# Fitting an antibody Fv to Pseudomonas acyl-CoA-binding protein

The starting design is an antibody Fv that straddles a loop of Pseudomonas acyl-CoA-binding protein, with its heavy chain (HC) and light chain (LC) resting on neighboring helices. All structures and binding changes here are computed, not measured.

Target sequence: MNELDQRFKRATEIANRDIGFKPEAAVLLRSYALYKQATIGDIEGERPEPDEVVDIAKYAAWEQLEGMSSDEAKQQYVNLVEKTLAE

Starting design: VH: QVQLKESGPGILQPSQTLSLTCSFSGFSLDFEPNNSSWIRQPSGKGLEWLAHINFFDIKSYNPSLKSRLKISKDTSNNQVFLKITSVDTADTATYYCVQNNFLYWGQGTSVTVSS VL: DIVLTQSPGSLAVSLGQRATISCRASESLVYTGINFLHWYQQKPGQPPKLLIYRASRRASGIPDRFSGSGSRTDFTLTINPVEADDVATYYCQQNVSEPLTFGAGTKLEIK

A model of the two together, with the target as the first chain:
Amino acid sequence: MNELDQRFKRATEIANRDIGFKPEAAVLLRSYALYKQATIGDIEGERPEPDEVVDIAKYAAWEQLEGMSSDEAKQQYVNLVEKTLAE
Amino acid sequence: QVQLKESGPGILQPSQTLSLTCSFSGFSLDFEPNNSSWIRQPSGKGLEWLAHINFFDIKSYNPSLKSRLKISKDTSNNQVFLKITSVDTADTATYYCVQNNFLYWGQGTSVTVSS
Amino acid sequence: DIVLTQSPGSLAVSLGQRATISCRASESLVYTGINFLHWYQQKPGQPPKLLIYRASRRASGIPDRFSGSGSRTDFTLTINPVEADDVATYYCQQNVSEPLTFGAGTKLEIK
């Protein structure tokens, strides 16, 4: 596992479980999209129904990352988590 | 006020599947940032982390138990679940659900696996 | 797995005095300059309650007679002054690495 993969794994573990990690909703949504782009790649699956507000937001955020490489998504995810921890 | 309540079978026999439910009030799993963990404590002993699920369904498990554990949630009903397959007497414990980075703990549900 | 070793296993302290509880980690608990070590209080028949997070920050509603200190591998919970309501078992916990682990606990009693 290379250095970026190790940092990404660590950042994921911290963001999921840290008592002091309390990001605003916009930051959480972006971290979700970066995580999906990093682990799966470009968005898959059907668009959510119009009344599924949270799922619509998740889909839109991930779709905006279409074409971003896994490594770039990992790096941006790590940067976002570490910046949020410092706040 | 956020409140959590665990429910489970109380008593099982070895080899059965333990199913636990955590029900929430004062908080919405659909609309508010959240993360959930399950922790267990055998009588008179320490605490053991079992599993975690975050707002976006990213899951993690204690490696020593990983093959037997499944965590999931039903956000529309404000519930989080844990299943433990193939139980034995070592799984006897009080089981706690824990919310929002270990800030909120349920009162626990006692589970006994009797031979 | 990161092992957290608490000392003492039990402690008896007079009302109004200072109690000191140690937690030593088998590995550094630091990530990005933050110590991921937390302290909990568990009274008999109750779930654990968060006291201190990130080594030294008091959780909401925790009185300032509870304090945490230390870094990397050596951490201390201090209760000063000890009150009757503080009879409980105290646990340290780390979340810098999976699996998340707890110390074995320190039981505090009033003598």

Numbering runs sequentially along each chain, without an antibody scheme. Binder residues carry HC or LC, and unmarked residues belong to the target.

In the target loop, HC H52 and HC N54 hydrogen-bond to N16, LC E98 pairs with R17, and LC R54 pairs with D18. On one flank, HC F56 lies against L28, Y32 and K58. On the other, LC Y31 meets R10, I14, E82 and L85. Each candidate modifies the running best and is compared with it.

## HC N54->D / HC N100->G

Thinking about HC N54->D / HC N100->G for the binder: worth it? Probably, yes. A gain in binding is predicted, and both substitutions carry forward.

HC D54 hydrogen-bonds to N16 as the asparagine does, while HC position 100 has no stable target contact either way. Some LC packing against R17 and I19 disappears. These contacts do not explain the gain, and neither substitution can be credited alone.

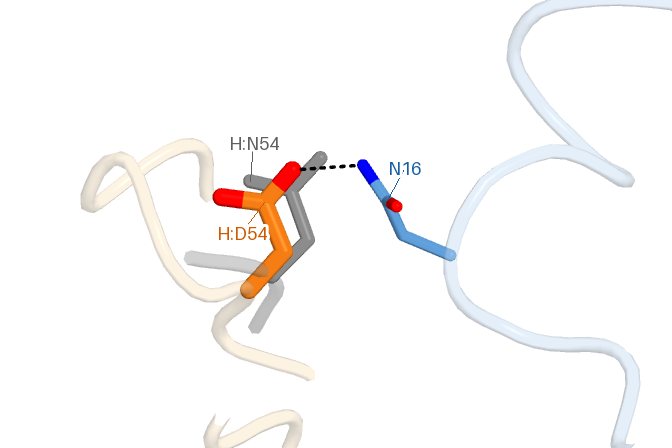
HC N54->D beside N16, with the old side chain gray, the new one orange and the target blue. Here and below, any dashes link polar atoms that lie close in one sampled model; the text follows the consensus of the predictions, so the two can differ.

## LC Y31->S

Suppose someone swaps in LC Y31->S. Would that be an upgrade for binding? No, a predicted downgrade.

This CDR-L1 tyrosine covers R10, A11, I14, E82 and L85 and hydrogen-bonds to E82. Serine holds none of these contacts, probably because it is too short. The binder also shifts, losing HC hydrogen bonds to N16 and R17.

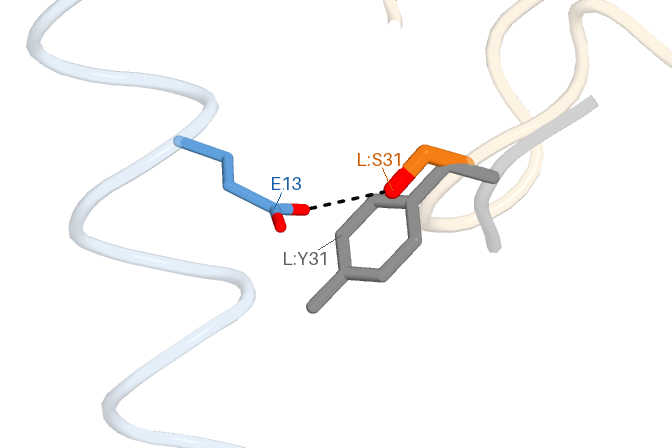
LC Y31->S near E13, with the old binder laid onto the new pose.

## LC R54->L

Is binding to the target diminished in the LC R54->L variant? Yes, greatly diminished in the prediction.

The CDR-L2 arginine forms a salt bridge with D18 and a hydrogen bond to the G20 backbone. Leucine still touches G20 but can make neither polar interaction. Extra packing elsewhere, against I19 and R17, apparently cannot compensate.

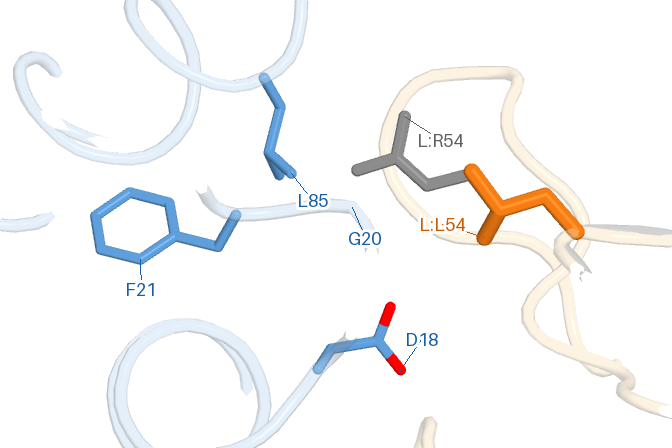
LC R54->L with D18, G20, F21 and L85.

## LC Y31->V / LC N95->H

Is LC Y31->V / LC N95->H worth making? Probably not; binding is predicted to fall.

Valine keeps R10 and I14 but no longer reaches A11, E82 or L85. In CDR-L3, histidine preserves the hydrogen bond to the R17 backbone and adds packing there. The missing tyrosine ring is a plausible cause, though the two effects cannot be separated.

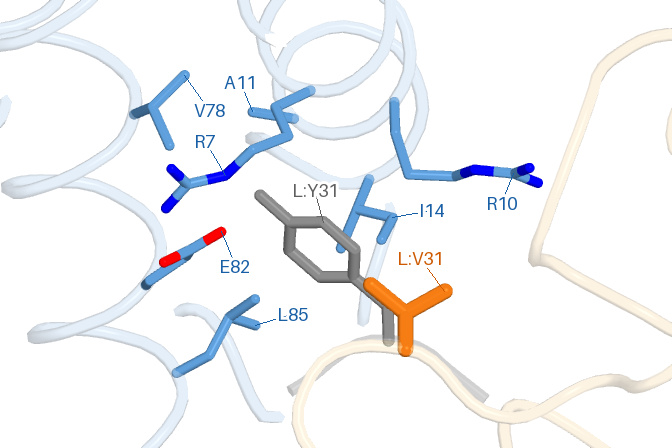
LC Y31->V among target residues including R10, A11, I14, E82 and L85.

## LC I34->R

Suppose LC I34->R goes in. Is that an upgrade? No, modelled binding is weaker.

The CDR-L1 isoleucine rests against L85, whereas arginine hydrogen-bonds to that residue's backbone. Nonpolar contact seems more useful here, perhaps because an exposed hydrogen bond must compete with water.

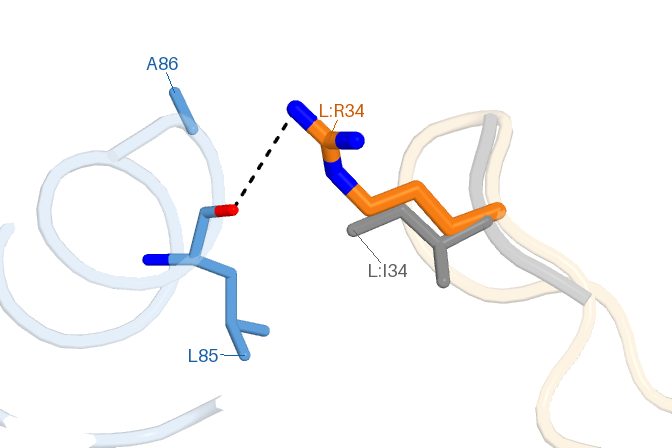
LC I34->R beside L85 and A86.

## HC D54->L

Does HC D54->L diminish binding? Yes, a large loss is predicted.

Leucine stays against N16 but cannot hydrogen-bond through its side chain. Its CDR-H2 neighbors loosen too: HC H52 loses its bond to the N16 backbone, HC S60 its bond to R17, and HC F56 its contact with L28. A small polar residue probably fits this polar patch better.

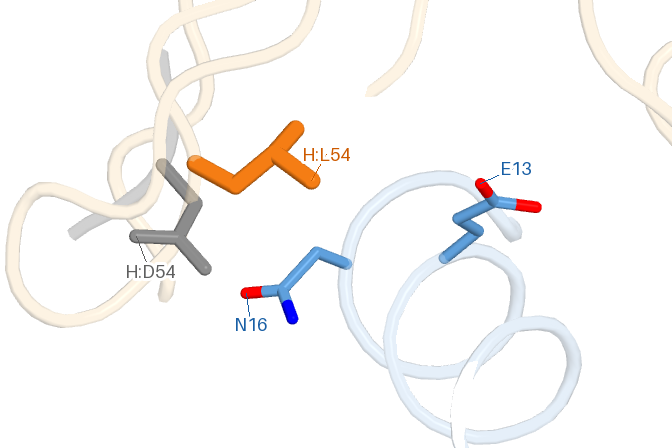
HC D54->L near E13 and N16, with the old binder laid onto the new pose.

## LC E98->W

Thinking about LC E98->W: worth it? Probably, yes. Predicted binding improves, and this candidate becomes the running best.

The CDR-L3 glutamate has a salt bridge to R17 and a backbone hydrogen bond to E13, but it also puts its negative charge near that of E13. Tryptophan gives up both bonds and lies against R17. Elsewhere, HC F55 gains L29 and Y32 and HC F31 gains A25, while a few contacts lapse, including LC Y31 with E82. Relief of repulsion and the new packing may both contribute.

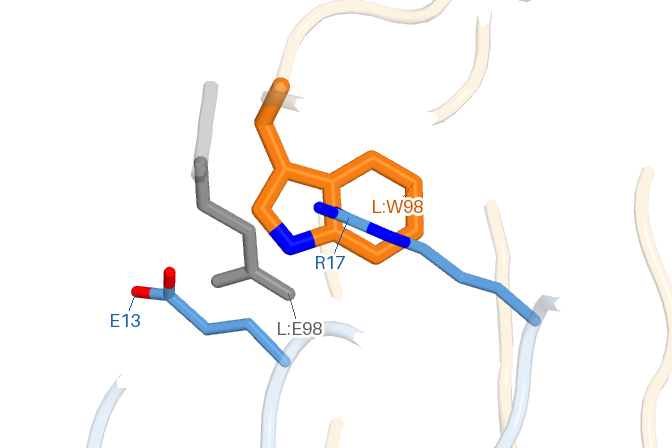
LC E98->W with E13 and R17.

## HC D57->Y

Suppose someone swaps in HC D57->Y. Would binding benefit? No, the model gives a steep downgrade.

This CDR-H2 aspartate forms a salt bridge with K58, while tyrosine finds no lasting partner. HC F55 also loses L29 and V54, suggesting that the charge pair helps seat the loop.

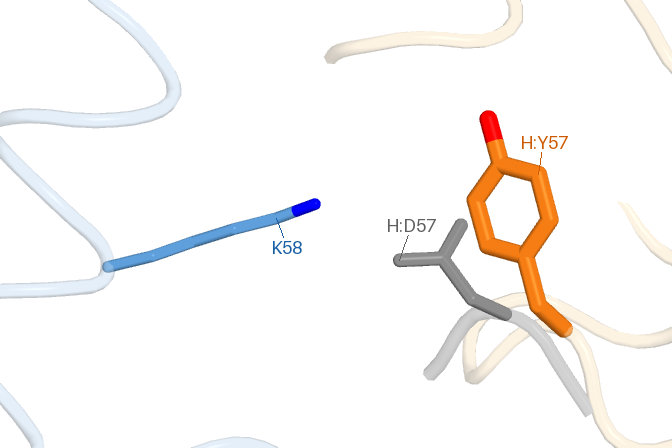
HC D57->Y beside K58.

## HC F55->E / HC D57->Q

Is binding diminished in the HC F55->E / HC D57->Q variant? Yes, it is expected to drop sharply.

HC F55 nestles among L28, L29, Y32, V54 and K58. Glutamate trades that packing for a salt bridge to K58, while glutamine forfeits the bridge made by HC D57. HC F56 loses contacts as well. A relocated charge pair seems a poor replacement for a ring on this largely hydrophobic surface, although either substitution may contribute.

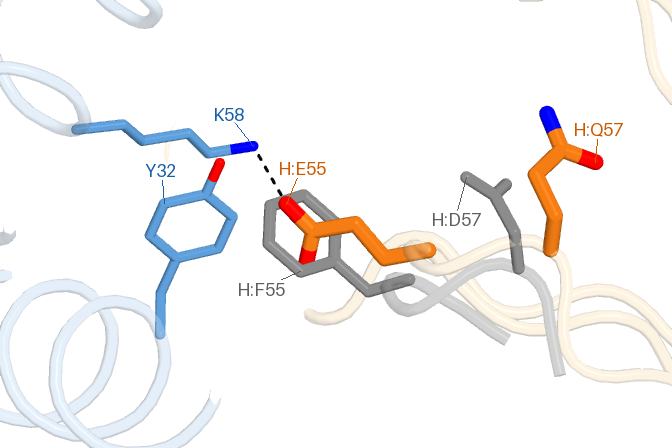
HC F55->E / HC D57->Q near Y32 and K58, with the old binder laid onto the new pose.

## LC Y31->V / LC V96->I

Would LC Y31->V / LC V96->I be worthwhile? Probably not; binding is predicted to fall a long way.

The tyrosine now touches R10, I14 and L85, of which valine retains only R10. LC I96 keeps the backbone hydrogen bond to R17 but loses the one to R10. Both candidates containing LC V31 fare poorly, which casts suspicion on it without isolating it.

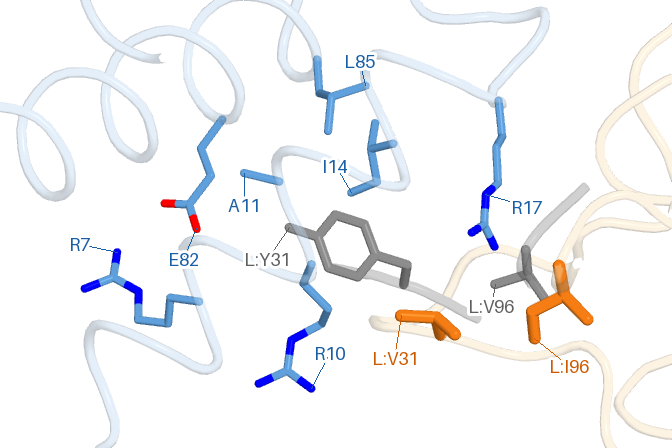
LC Y31->V / LC V96->I among target residues including R10, I14, R17 and L85.

## HC F56->H / LC V96->Q

Suppose the binder takes HC F56->H / LC V96->Q. An upgrade? No, a large computed downgrade.

Histidine keeps the phenylalanine's contacts with Y32, Y35 and Y77 but loses N16 and S31, and the bridge from HC D57 to K58 breaks. LC Q96 retains its backbone bonds and adds a hydrogen bond to R10. The smaller, more polar ring may fill its site poorly, though the glutamine could share the blame.

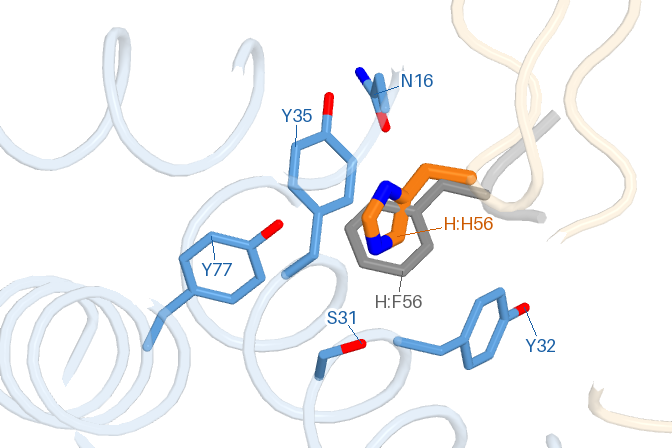
HC F56->H with N16, S31, Y32, Y35 and Y77.

## HC F55->L

Is binding diminished by HC F55->L? Yes, severely, according to the prediction.

Leucine is hydrophobic too, yet it reaches only L28, leaving L29, Y32, V54 and K58. The backbone hydrogen bond to K58 goes, as does the HC D57 salt bridge. The site appears to need the breadth of a ring as well as a nonpolar surface.

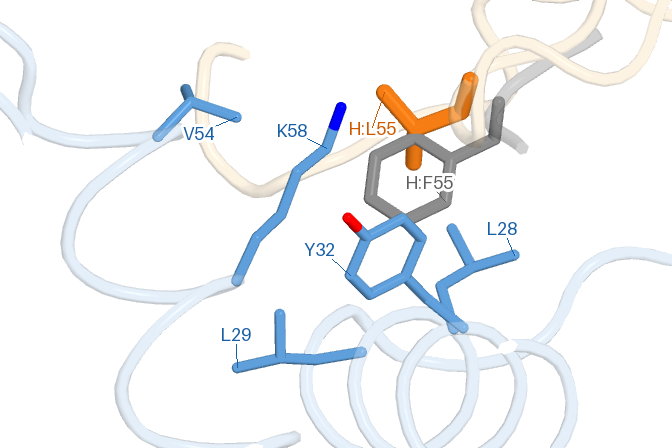
HC F55->L with L28, L29, Y32, V54 and K58.

## HC L29->S

Thinking about HC L29->S for the binder: worth it? Probably, yes. Stronger binding is predicted, and the serine joins the running best.

Neither residue at this CDR-H1 position makes a persistent target contact. Elsewhere, HC N34 now meets L28 and HC L103 meets K22. The effect may be indirect, through the way the loop settles.

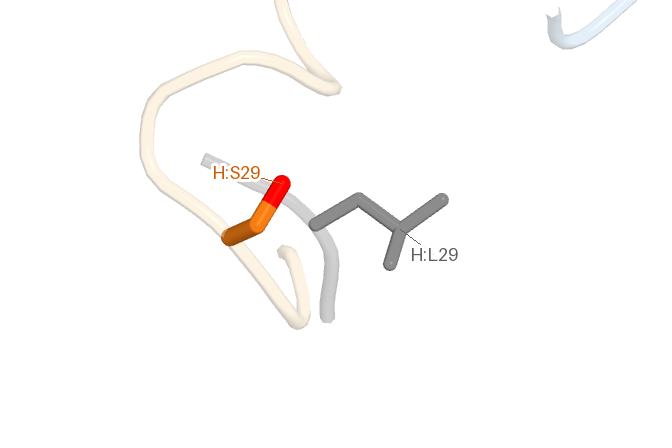
HC L29->S, with no target residue close enough to be drawn.

## HC F55->L alongside HC S29

Suppose HC F55->L is made with HC S29 in place. Would that be an upgrade? No, a major downgrade in predicted binding.

Leucine merely grazes N16 and L28, replacing the ring's broad contact with L28, L29, Y32, V54 and K58. The HC D57 salt bridge again breaks, and HC N34 leaves L28. The same result in two backgrounds strengthens the case for phenylalanine.

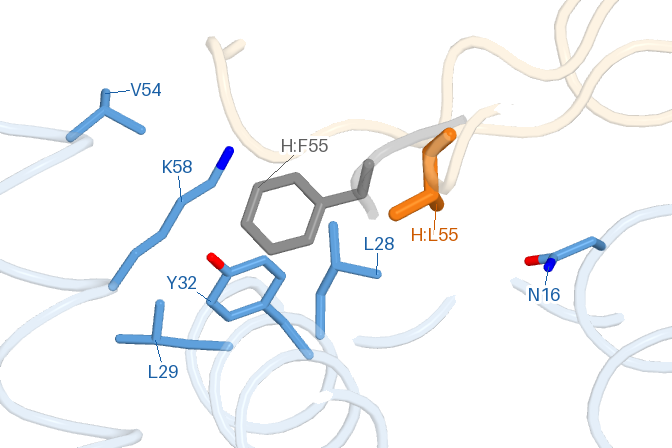
HC F55->L with N16, L28, L29, Y32, V54 and K58.

## LC Y31->W

Is binding diminished in the LC Y31->W variant? No, it is predicted to stay about the same, and the running best keeps its tyrosine.

Tryptophan holds R10 and I14 but loses L85. Set beside the serine and valine candidates, this suggests that a large aromatic side chain matters more here than the tyrosine hydroxyl.

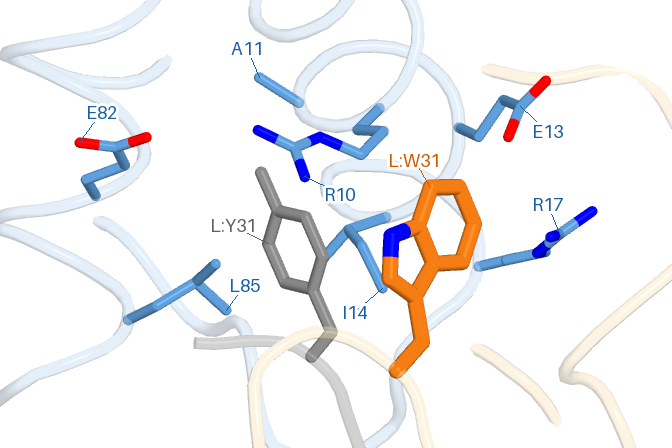
LC Y31->W among target residues including R10, I14, E82 and L85.

## LC N95->T

Is LC N95->T worth a try? Probably, yes. A binding gain is predicted, and the substitution is kept.

Threonine retains the hydrogen bond from its own backbone to R17 but lacks the asparagine's side-chain bond to the R17 backbone. LC L100 gains contact with R17, while HC L103 loses K22. The compact side chain may let CDR-L3 fit more closely around the arginine.

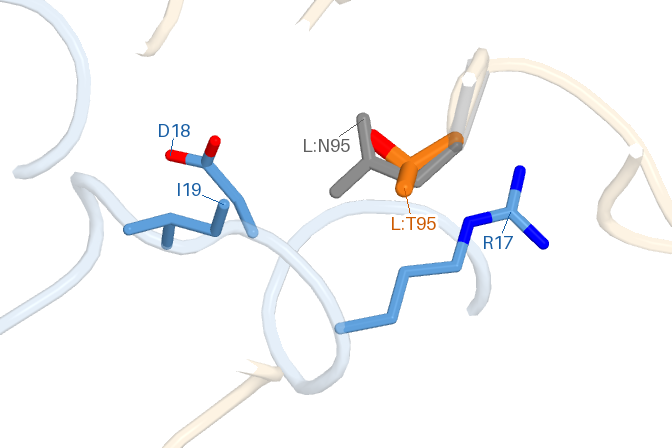
LC N95->T with R17, D18 and I19.

## The resulting design

The overall best carries HC L29->S / HC N54->D / HC N100->G / LC N95->T / LC E98->W. Its predicted binding is far better than that of the starting design, and its interface is modelled with confidence.

Final design: VH: QVQLKESGPGILQPSQTLSLTCSFSGFSSDFEPNNSSWIRQPSGKGLEWLAHIDFFDIKSYNPSLKSRLKISKDTSNNQVFLKITSVDTADTATYYCVQGNFLYWGQGTSVTVSS VL: DIVLTQSPGSLAVSLGQRATISCRASESLVYTGINFLHWYQQKPGQPPKLLIYRASRRASGIPDRFSGSGSRTDFTLTINPVEADDVATYYCQQTVSWPLTFGAGTKLEIK

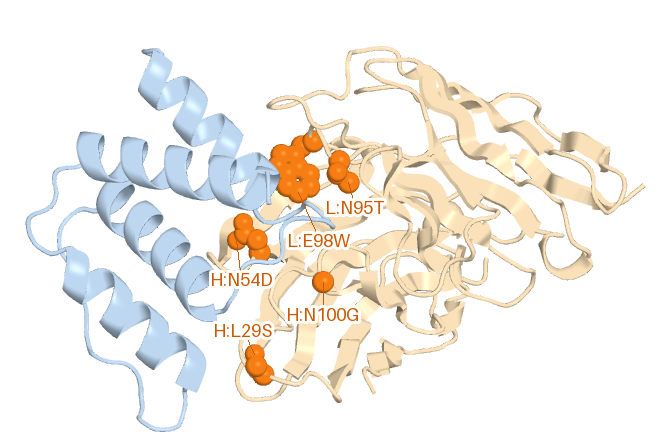
The whole final complex, with the target pale blue, the binder pale orange and the side chains that differ from the start as orange spheres.

## What this target wants

The predictions favor aromatic side chains against the helices: HC F55 on the patch formed by L28, L29, Y32 and V54, and tyrosine or tryptophan at LC position 31 over R10 and I14. HC F56 among the target's tyrosines also looks worth keeping, though that evidence comes from a paired substitution. Against L85, nonpolar LC I34 is preferred to arginine.

They also favor matched polar partners, with LC R54 at D18, HC D57 at K58, and a small polar residue at HC position 54 beside N16. Around R17, the preferred residues are LC T95 and LC W98, the latter avoiding a negative charge near E13. HC S29 appears to help indirectly, while the separate value of HC G100 is unknown.

The changes to avoid, on these predictions, are shrinking the aromatic anchors, breaking the salt bridges to D18 or K58, and putting leucine in place of the polar partner of N16.